Minibinder variants against an archaeal NYN domain-containing protein

The target was an NYN domain-containing protein from Archaea: MNTNIYKPESNDNINMLPGNPKGLPDESYSHETLVFIDANFLSKVSYHFGEGKYLVYDLIKFSNYLSKKQKLNCKDIFYYTAPPFMSEISKKDEENKIEGYSRFVNKLSKKGVIIREGRCQRLKIDDKYVYHQKAVDILLAMDLMKVPIKYPDIKKIILIASDSDFVPVIMSLEEEGIKTILYTYYEEKRNTNLSRSNYLIKSVHKYVKLNLEDFTSCPIIKDDSTHKNKGPEVGDKT

The starting minibinder was: SIELDPAAQELYDFFMSISPEIRERFMRHLVALKESKARKAGAENPDEEALEILAEFRGDDPELVALSREIMARRQ

Predicted structure:
Amino acid sequence: MNTNIYKPESNDNINMLPGNPKGLPDESYSHETLVFIDANFLSKVSYHFGEGKYLVYDLIKFSNYLSKKQKLNCKDIFYYTAPPFMSEISKKDEENKIEGYSRFVNKLSKKGVIIREGRCQRLKIDDKYVYHQKAVDILLAMDLMKVPIKYPDIKKIILIASDSDFVPVIMSLEEEGIKTILYTYYEEKRNTNLSRSNYLIKSVHKYVKLNLEDFTSCPIIKDDSTHKNKGPEVGDKT
Amino acid sequence: SIELDPAAQELYDFFMSISPEIRERFMRHLVALKESKARKAGAENPDEEALEILAEFRGDDPELVALSREIMARRQ
């Protein structure tokens, strides 16, 4: 029950708009946001919470859920990724990974997610192969810089990342009146692939540390869950 | 000789549609991004590696190439 003087559809924004006069009549679009996702980073977080398995969750619900926690409405979702590496002599496991990747990306794209693809490069370091994504960071940075020009009504964006190399662009957006809300994650242990970036965290308007509940609150429903697929997966438990 | 995937072409068209002053600001951010990553990876010449990576995006555009080199020269 809403007992305030606010309109029923207005979010209670007492913490987000300190100078906002009460009783504003407009439930305006100024609460729209854009969600920018570093897919490689999000995969690492999912794998970490899944303890060696990737969590199963609905990315669109996840983006909307994180936006709603900030009292924002997600207008568009940008997903920055690259297809898996494929050697010149194709292997069955590489072919299977590429097929899975393509089906996932096509499904997201059909649901309106904006896919930005870089490419995967393989390097040999100390007799091991290391896989590096090229151009993904450029595409993300360019889309961020586009916001004040292409989306003049957007005042807050949501970034899901951990790379401090985006700090100059984040600060540039702040100068244009656009605040960044960072969803990130880091382990308390040092020297892991999920390290804390103080530089990035200090550069944003607000940061939120992702947790397991953020994923489990966004289950896949419909196409495959309406028949109660009762596997032993983490998402099946209460 | 110019072949871009759809996402890269869309971003290039955007870059060419904005004012030269704003385009230079954007290019400064991209150069800084790649220079930082090259330096963290231990590159001997981070500035040159950054230009090489940016050239993969639109290295055949003489205006963008000239702008990238001008930005790098000013950072010396």

All structures and changes in binding described here were predicted by computer, and none was measured in the lab.

The first variant carried L11S, in the binder's first helix, where Leu11 lay against the target's Leu139, Met142, Asp143 and Lys146. The replacement left predicted affinity about the same and was not kept. Serine gave up the packing but hydrogen-bonded to Lys146, which may have made up the difference.

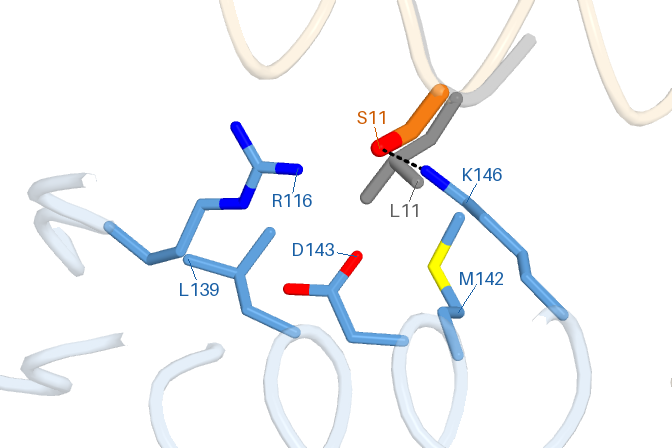
L11S, with the old side chain in gray, the new one in orange, and target residues Arg116, Leu139, Met142, Asp143 and Lys146 in blue. In every panel, a dashed line is a polar contact in that particular model; the text goes by what most predictions agree on, which may be fewer bonds.

H29Q came paired with N45S. His29, in the binder's second helix, touched the target's Met145, Val169 and Ser172 and hydrogen-bonded to that serine, while Asn45 sat in a loop without lasting target contact. The computed verdict was weaker binding, so the starting design stayed. The variant could not be placed reliably on the target. I suspect the loss of the histidine ring, although neither replacement was tried alone.

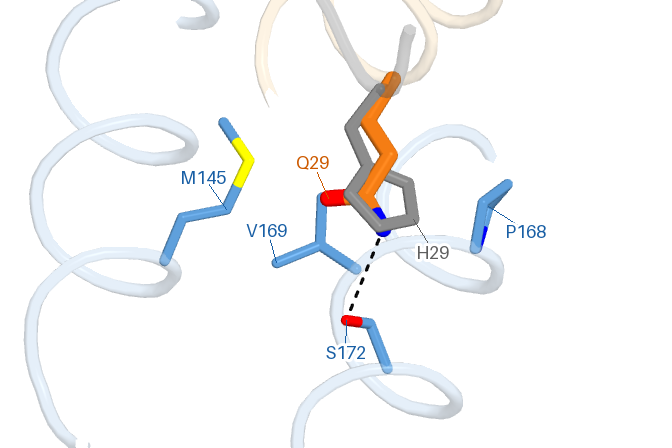
H29Q beside the target's Met145, Pro168, Val169 and Ser172.

The next variant combined F15Y and K40R. The binder's Phe15, in the first helix, rested on target Met142, and its Lys40, in the second, made a hydrogen bond to target Ser164 and a salt bridge to Asp165. With both replacements, engagement was expected to be severely impaired, and they were dropped. No trustworthy arrangement of the complex emerged. An added hydroxyl may be unwelcome beside methionine, or arginine may fit the acidic site less well than lysine.

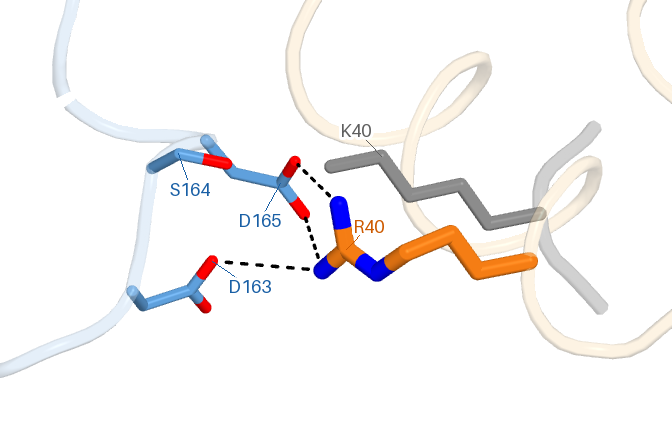
K40R with the target's Asp163, Ser164 and Asp165.

F15L, on its own, replaced the same ring over target Met142 with a smaller aliphatic side chain. Against the starting design, modelled binding was better, and this became the best design so far. Leu15 only grazed Met142, but the binder's Phe14 and Phe26 now both reached that methionine, while its Leu11 lost contact with target Leu139. Removing bulk probably let the neighboring rings settle around Met142.

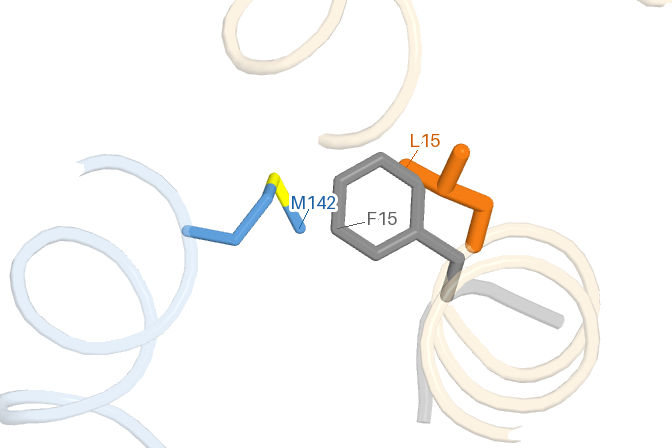
F15L next to the target's Met142.

On that background came F14D and L33Y. Binder Phe14, in the first helix, covered the target's Met142 and Lys146, and binder Leu33, in the second, lay against target Asp137, Asp165 and Phe166. Together the replacements gave a far lower predicted affinity and were discarded. The binder's placement was too uncertain to read contacts from. Aspartate would put a charge where a ring had covered nonpolar atoms, and tyrosine might crowd the leucine's site, so either could have been responsible.

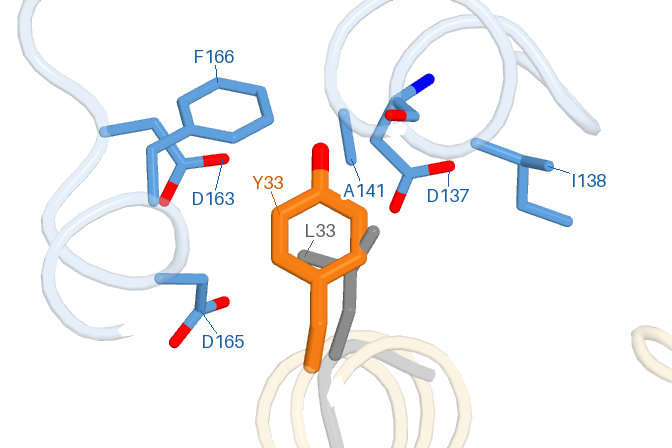
L33Y, with the variant superimposed on the earlier design's pose, among target residues Asp137, Ile138, Ala141, Asp163, Asp165 and Phe166.

D5T and L11N were tried together. The binder's Asp5 was a loop residue with no consistent partner on the target, and its Leu11 by now leaned on target Met142. The verdict on modelled binding was an improvement, and both were carried forward alongside F15L. Asn11 stayed against Met142 and added a hydrogen bond to target Lys146, whereas Thr5 merely brushed target Glu117. Combining packing with a polar bond makes asparagine a plausible contributor, but its share was not separated from threonine's.

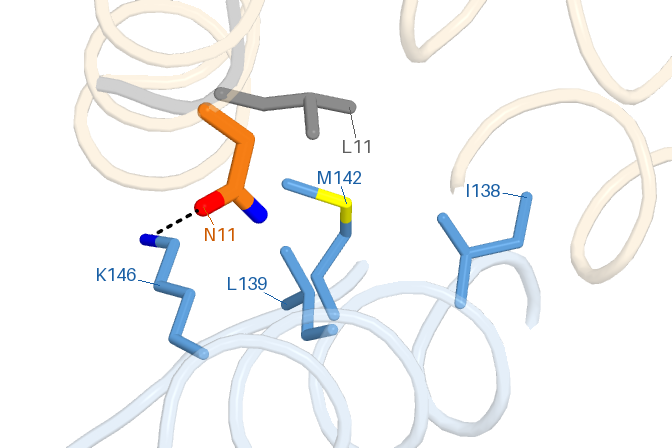
L11N with the target's Ile138, Leu139, Met142 and Lys146.

L30I and L33F both fell in the binder's second helix. Leu30 had touched the target's Met142 and Met145, and Leu33 the target's Asp137, Ile138 and Asp165. A binder taking on this pair was predicted to engage far more weakly, and neither was retained. Ile30 lost Met145, and binder His29 lost target Val169, even though Phe33 kept the leucine's partners and added target Ala141 and Phe166. The larger ring or the beta-branched isoleucine may have disturbed how the helix sat.

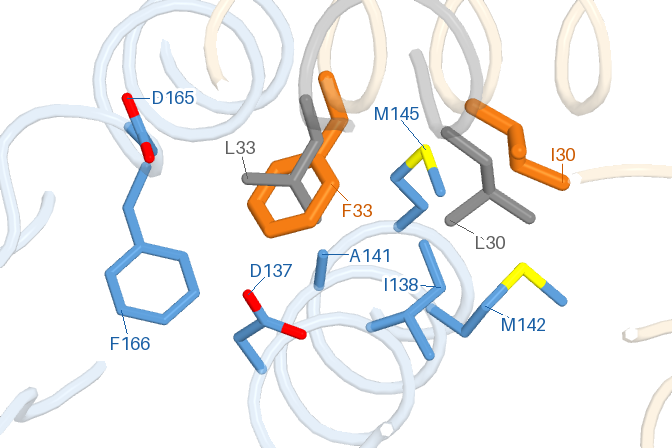
L30I and L33F facing the target's Asp137, Ile138, Ala141, Met142, Met145, Asp165 and Phe166.

Another variant joined L15W to S36N. In the best design so far, binder Leu15 contacted target Met142, and Ser36, in the binder's second helix, hydrogen-bonded to target Asp165. Relative to that design, computed binding was far worse, and the pair was set aside. Trp15 still met Met142, but binder Phe26 came away from target Met142 and Lys146, and Asn36 scarcely reached Asp165. Crowding at position 15 would fit the earlier leucine and tyrosine results, though the lost hydrogen bond could matter as much.

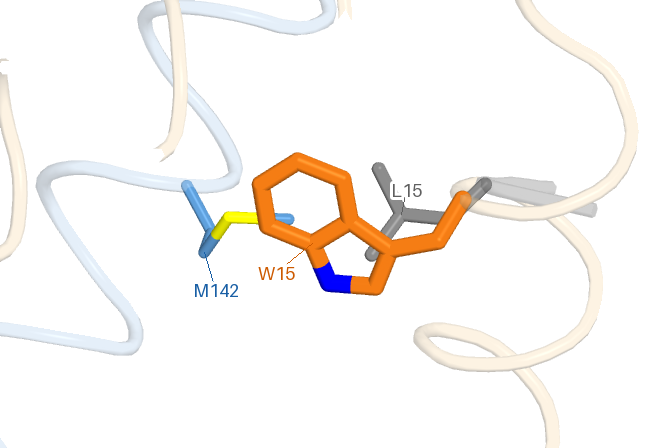
L15W beside the target's Met142.

I53F changed a residue in the binder's third helix that had only skimmed target Ile138. Introducing it roughly conserved predicted affinity, and isoleucine stayed. The ring made fuller contact with Ile138, and binder Glu56 picked up target Ala135. These contacts do not explain why no benefit followed.

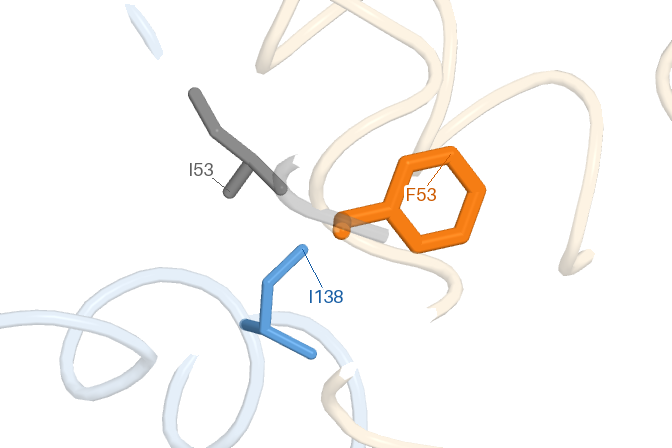
I53F and the target's Ile138.

A8M lengthened a side chain in the binder's first helix that had made only glancing contact with target Leu139. Binding was computed to hold steady, so the replacement was not adopted. Met8 reached target Ala135, and binder Glu56 formed a salt bridge with target Lys134. Perhaps the cost of ordering a flexible methionine offset these additions.

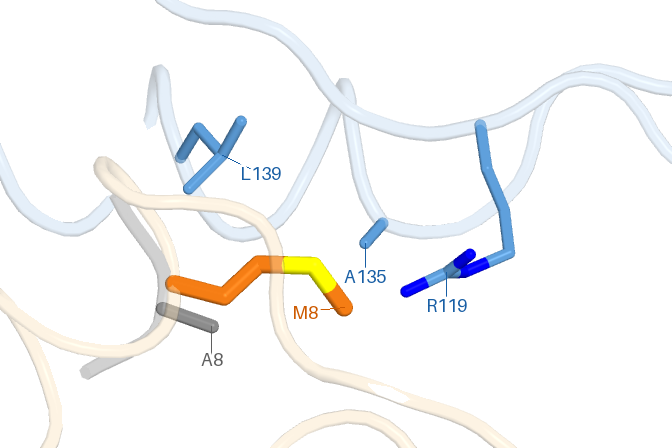
A8M near the target's Arg119, Ala135 and Leu139.

E3S was combined with F26V. Glu3, in a binder loop, had no regular contact with the target, whereas Phe26, in the second helix, spanned the target's Met142, Met145, Lys146 and Ile149. With these replacements, engagement was expected to be impaired, and they were left behind. Ser3 likewise found no partner. Val26 held both methionines but fell short of Lys146 and Ile149, and the binder's Leu30 and Leu33 lost target Met142 and Ile138, respectively. Valine's shorter reach seems the likelier cause, though it was not tested alone.

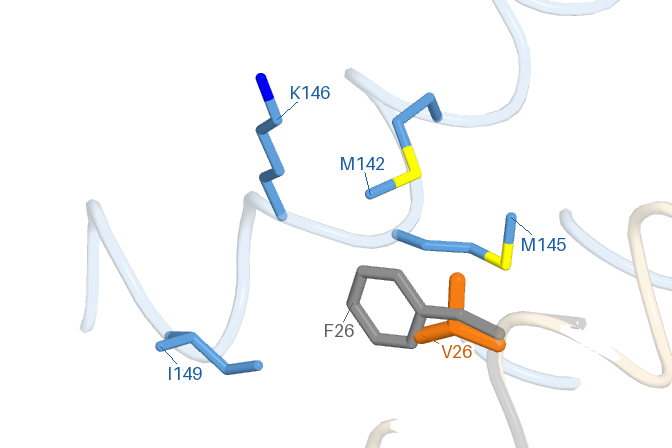
F26V with the target's Met142, Met145, Lys146 and Ile149.

N11S and R25A altered two polar contacts. Binder Asn11 touched target Met142 and hydrogen-bonded to Lys146, and Arg25, in the binder's second helix, formed a salt bridge with target Glu176. Compared with the best design so far, modelled binding was about equivalent, and that design stood. Ser11 preserved both of asparagine's interactions, while Ala25 lost the salt bridge. That ion pair was probably worth little, unless the two replacements offset each other.

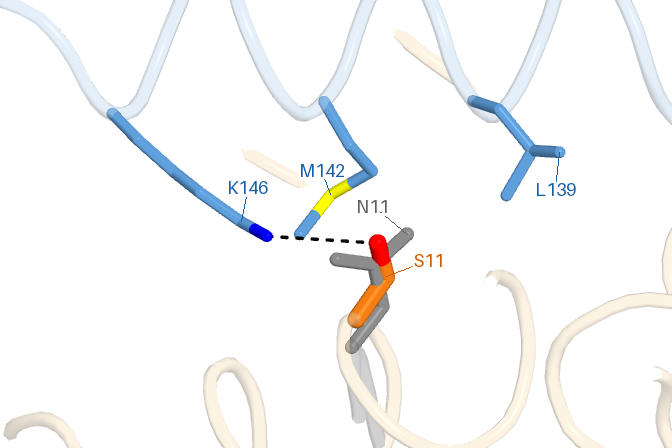
N11S beside the target's Leu139, Met142 and Lys146.

K34A and F57G each removed a long side chain. Lys34, in the binder's second helix, had lain against target Asp137 and Ile138, with a salt bridge to the aspartate. Phe57, in the third, had rested on target Ile138 and Met142. The computed verdict was much stronger binding, and both replacements joined the best design so far. Ala34 and Gly57 hardly touched the target, but salt bridges appeared from binder Glu10 to target Lys146 and from binder Lys40 to target Asp163. Lys40 also lost its bond to target Ser164, and Glu10 came near the like-charged target Asp143. Clearing bulk around Ile138 may have let the binder seat better, but neither replacement can take the credit alone.

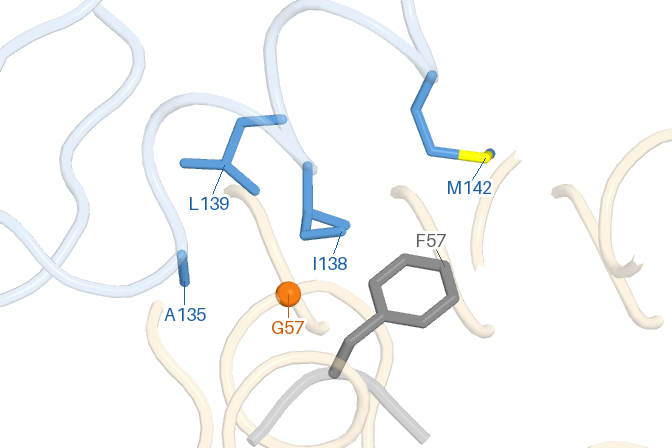
F57G opposite the target's Ala135, Ile138, Leu139 and Met142.

E10L then removed that glutamate from the binder's first helix, where it bridged to the target's Arg116 and Lys146 while sitting close to Asp143. The resulting affinity was predicted to be about the same, and glutamate was retained. Leu10 made only marginal contact with the two basic residues. Lost attraction and relieved repulsion may have roughly cancelled.

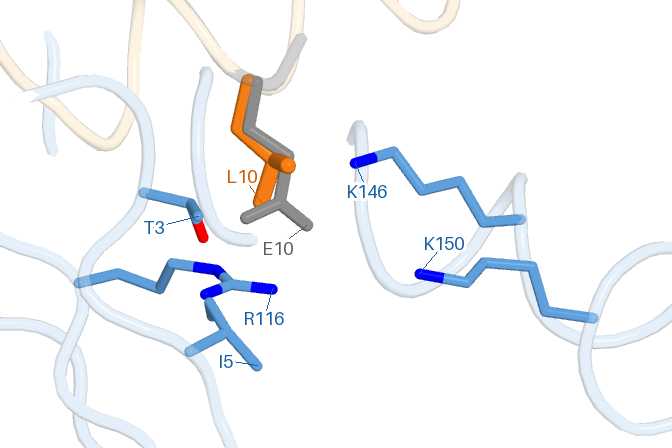
E10L with the target's Thr3, Ile5, Arg116, Lys146 and Lys150.

E49D shortened an acidic side chain in the binder's third helix that formed a salt bridge with target Lys134. Engagement was expected to be preserved, and the replacement was not taken up. Asp49 had no persistent target contact, which suggests that the bridge was dispensable, perhaps because the binder's Glu52 could also pair with Lys134.

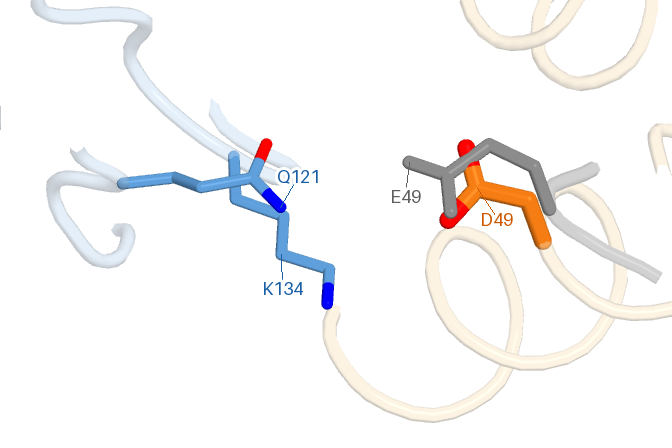
E49D near the target's Gln121 and Lys134.

A34S added a hydroxyl in the binder's second helix, where Ala34 just brushed target Ile138. Set against the best design so far, computed binding was much the same, and alanine remained. Serine touched Ile138 just as lightly, so the position appeared to accept either small side chain.

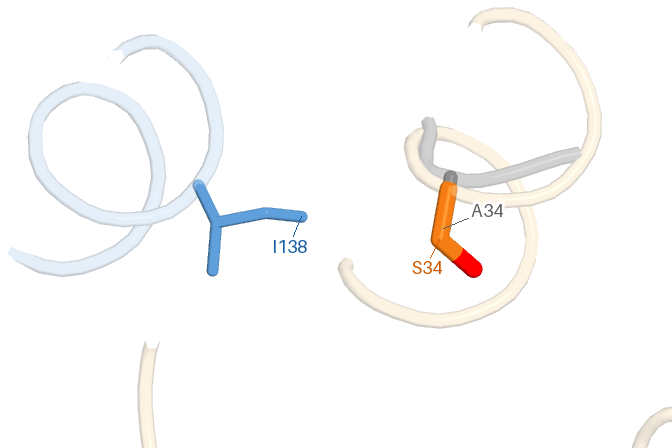
A34S next to the target's Ile138.

The best design overall carried D5T, L11N, F15L, K34A and F57G. It was predicted to bind far better than the starting design, with a confidently modelled interface, and its sequence was: SIELTPAAQENYDFLMSISPEIRERFMRHLVALAESKARKAGAENPDEEALEILAEGRGDDPELVALSREIMARRQ

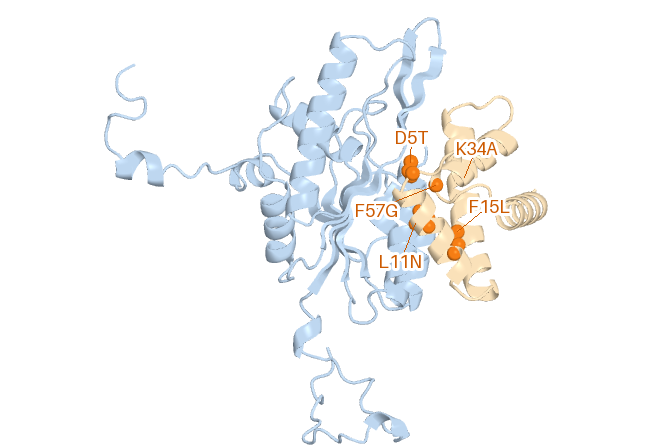
The whole final complex, with the target in pale blue, the binder in pale orange, and side chains that differ from the start as orange spheres.

Taken together, the predictions favored a binder that covered the target's Met142, Met145 and Ile149 with nonpolar side chains of well-matched size: rings at binder positions 14 and 26, and leucines at 15 and 30. Beside them, binder His29 lay against target Met145, Pro168 and Val169, and binder Leu33 against target Asp137, Ile138 and Asp165. Around this core, the favored designs met the target's acidic Asp137, Asp163 and Asp165 with the binder's Ser36, Lys37 and Lys40, although Lys37 was never varied. Asparagine or serine at binder position 11 supplied a hydrogen bond to target Lys146, and small residues at 34 and 57, introduced together, suited the surface around target Ile138.

The predictions argued against an aromatic residue at binder position 15. Less certainly, since these replacements came in pairs, they also disfavored an aromatic residue at 33, loss of the rings at 14, 26 or 29, and the seemingly mild L30I, S36N and K40R. Extra bulk at 8 or 53 brought no predicted gain, and the salt bridges from 10, 25 and 49 appeared expendable. What the predictions favored was a close, uncrowded fit around the target's methionines, with serine and lysines facing its aspartates.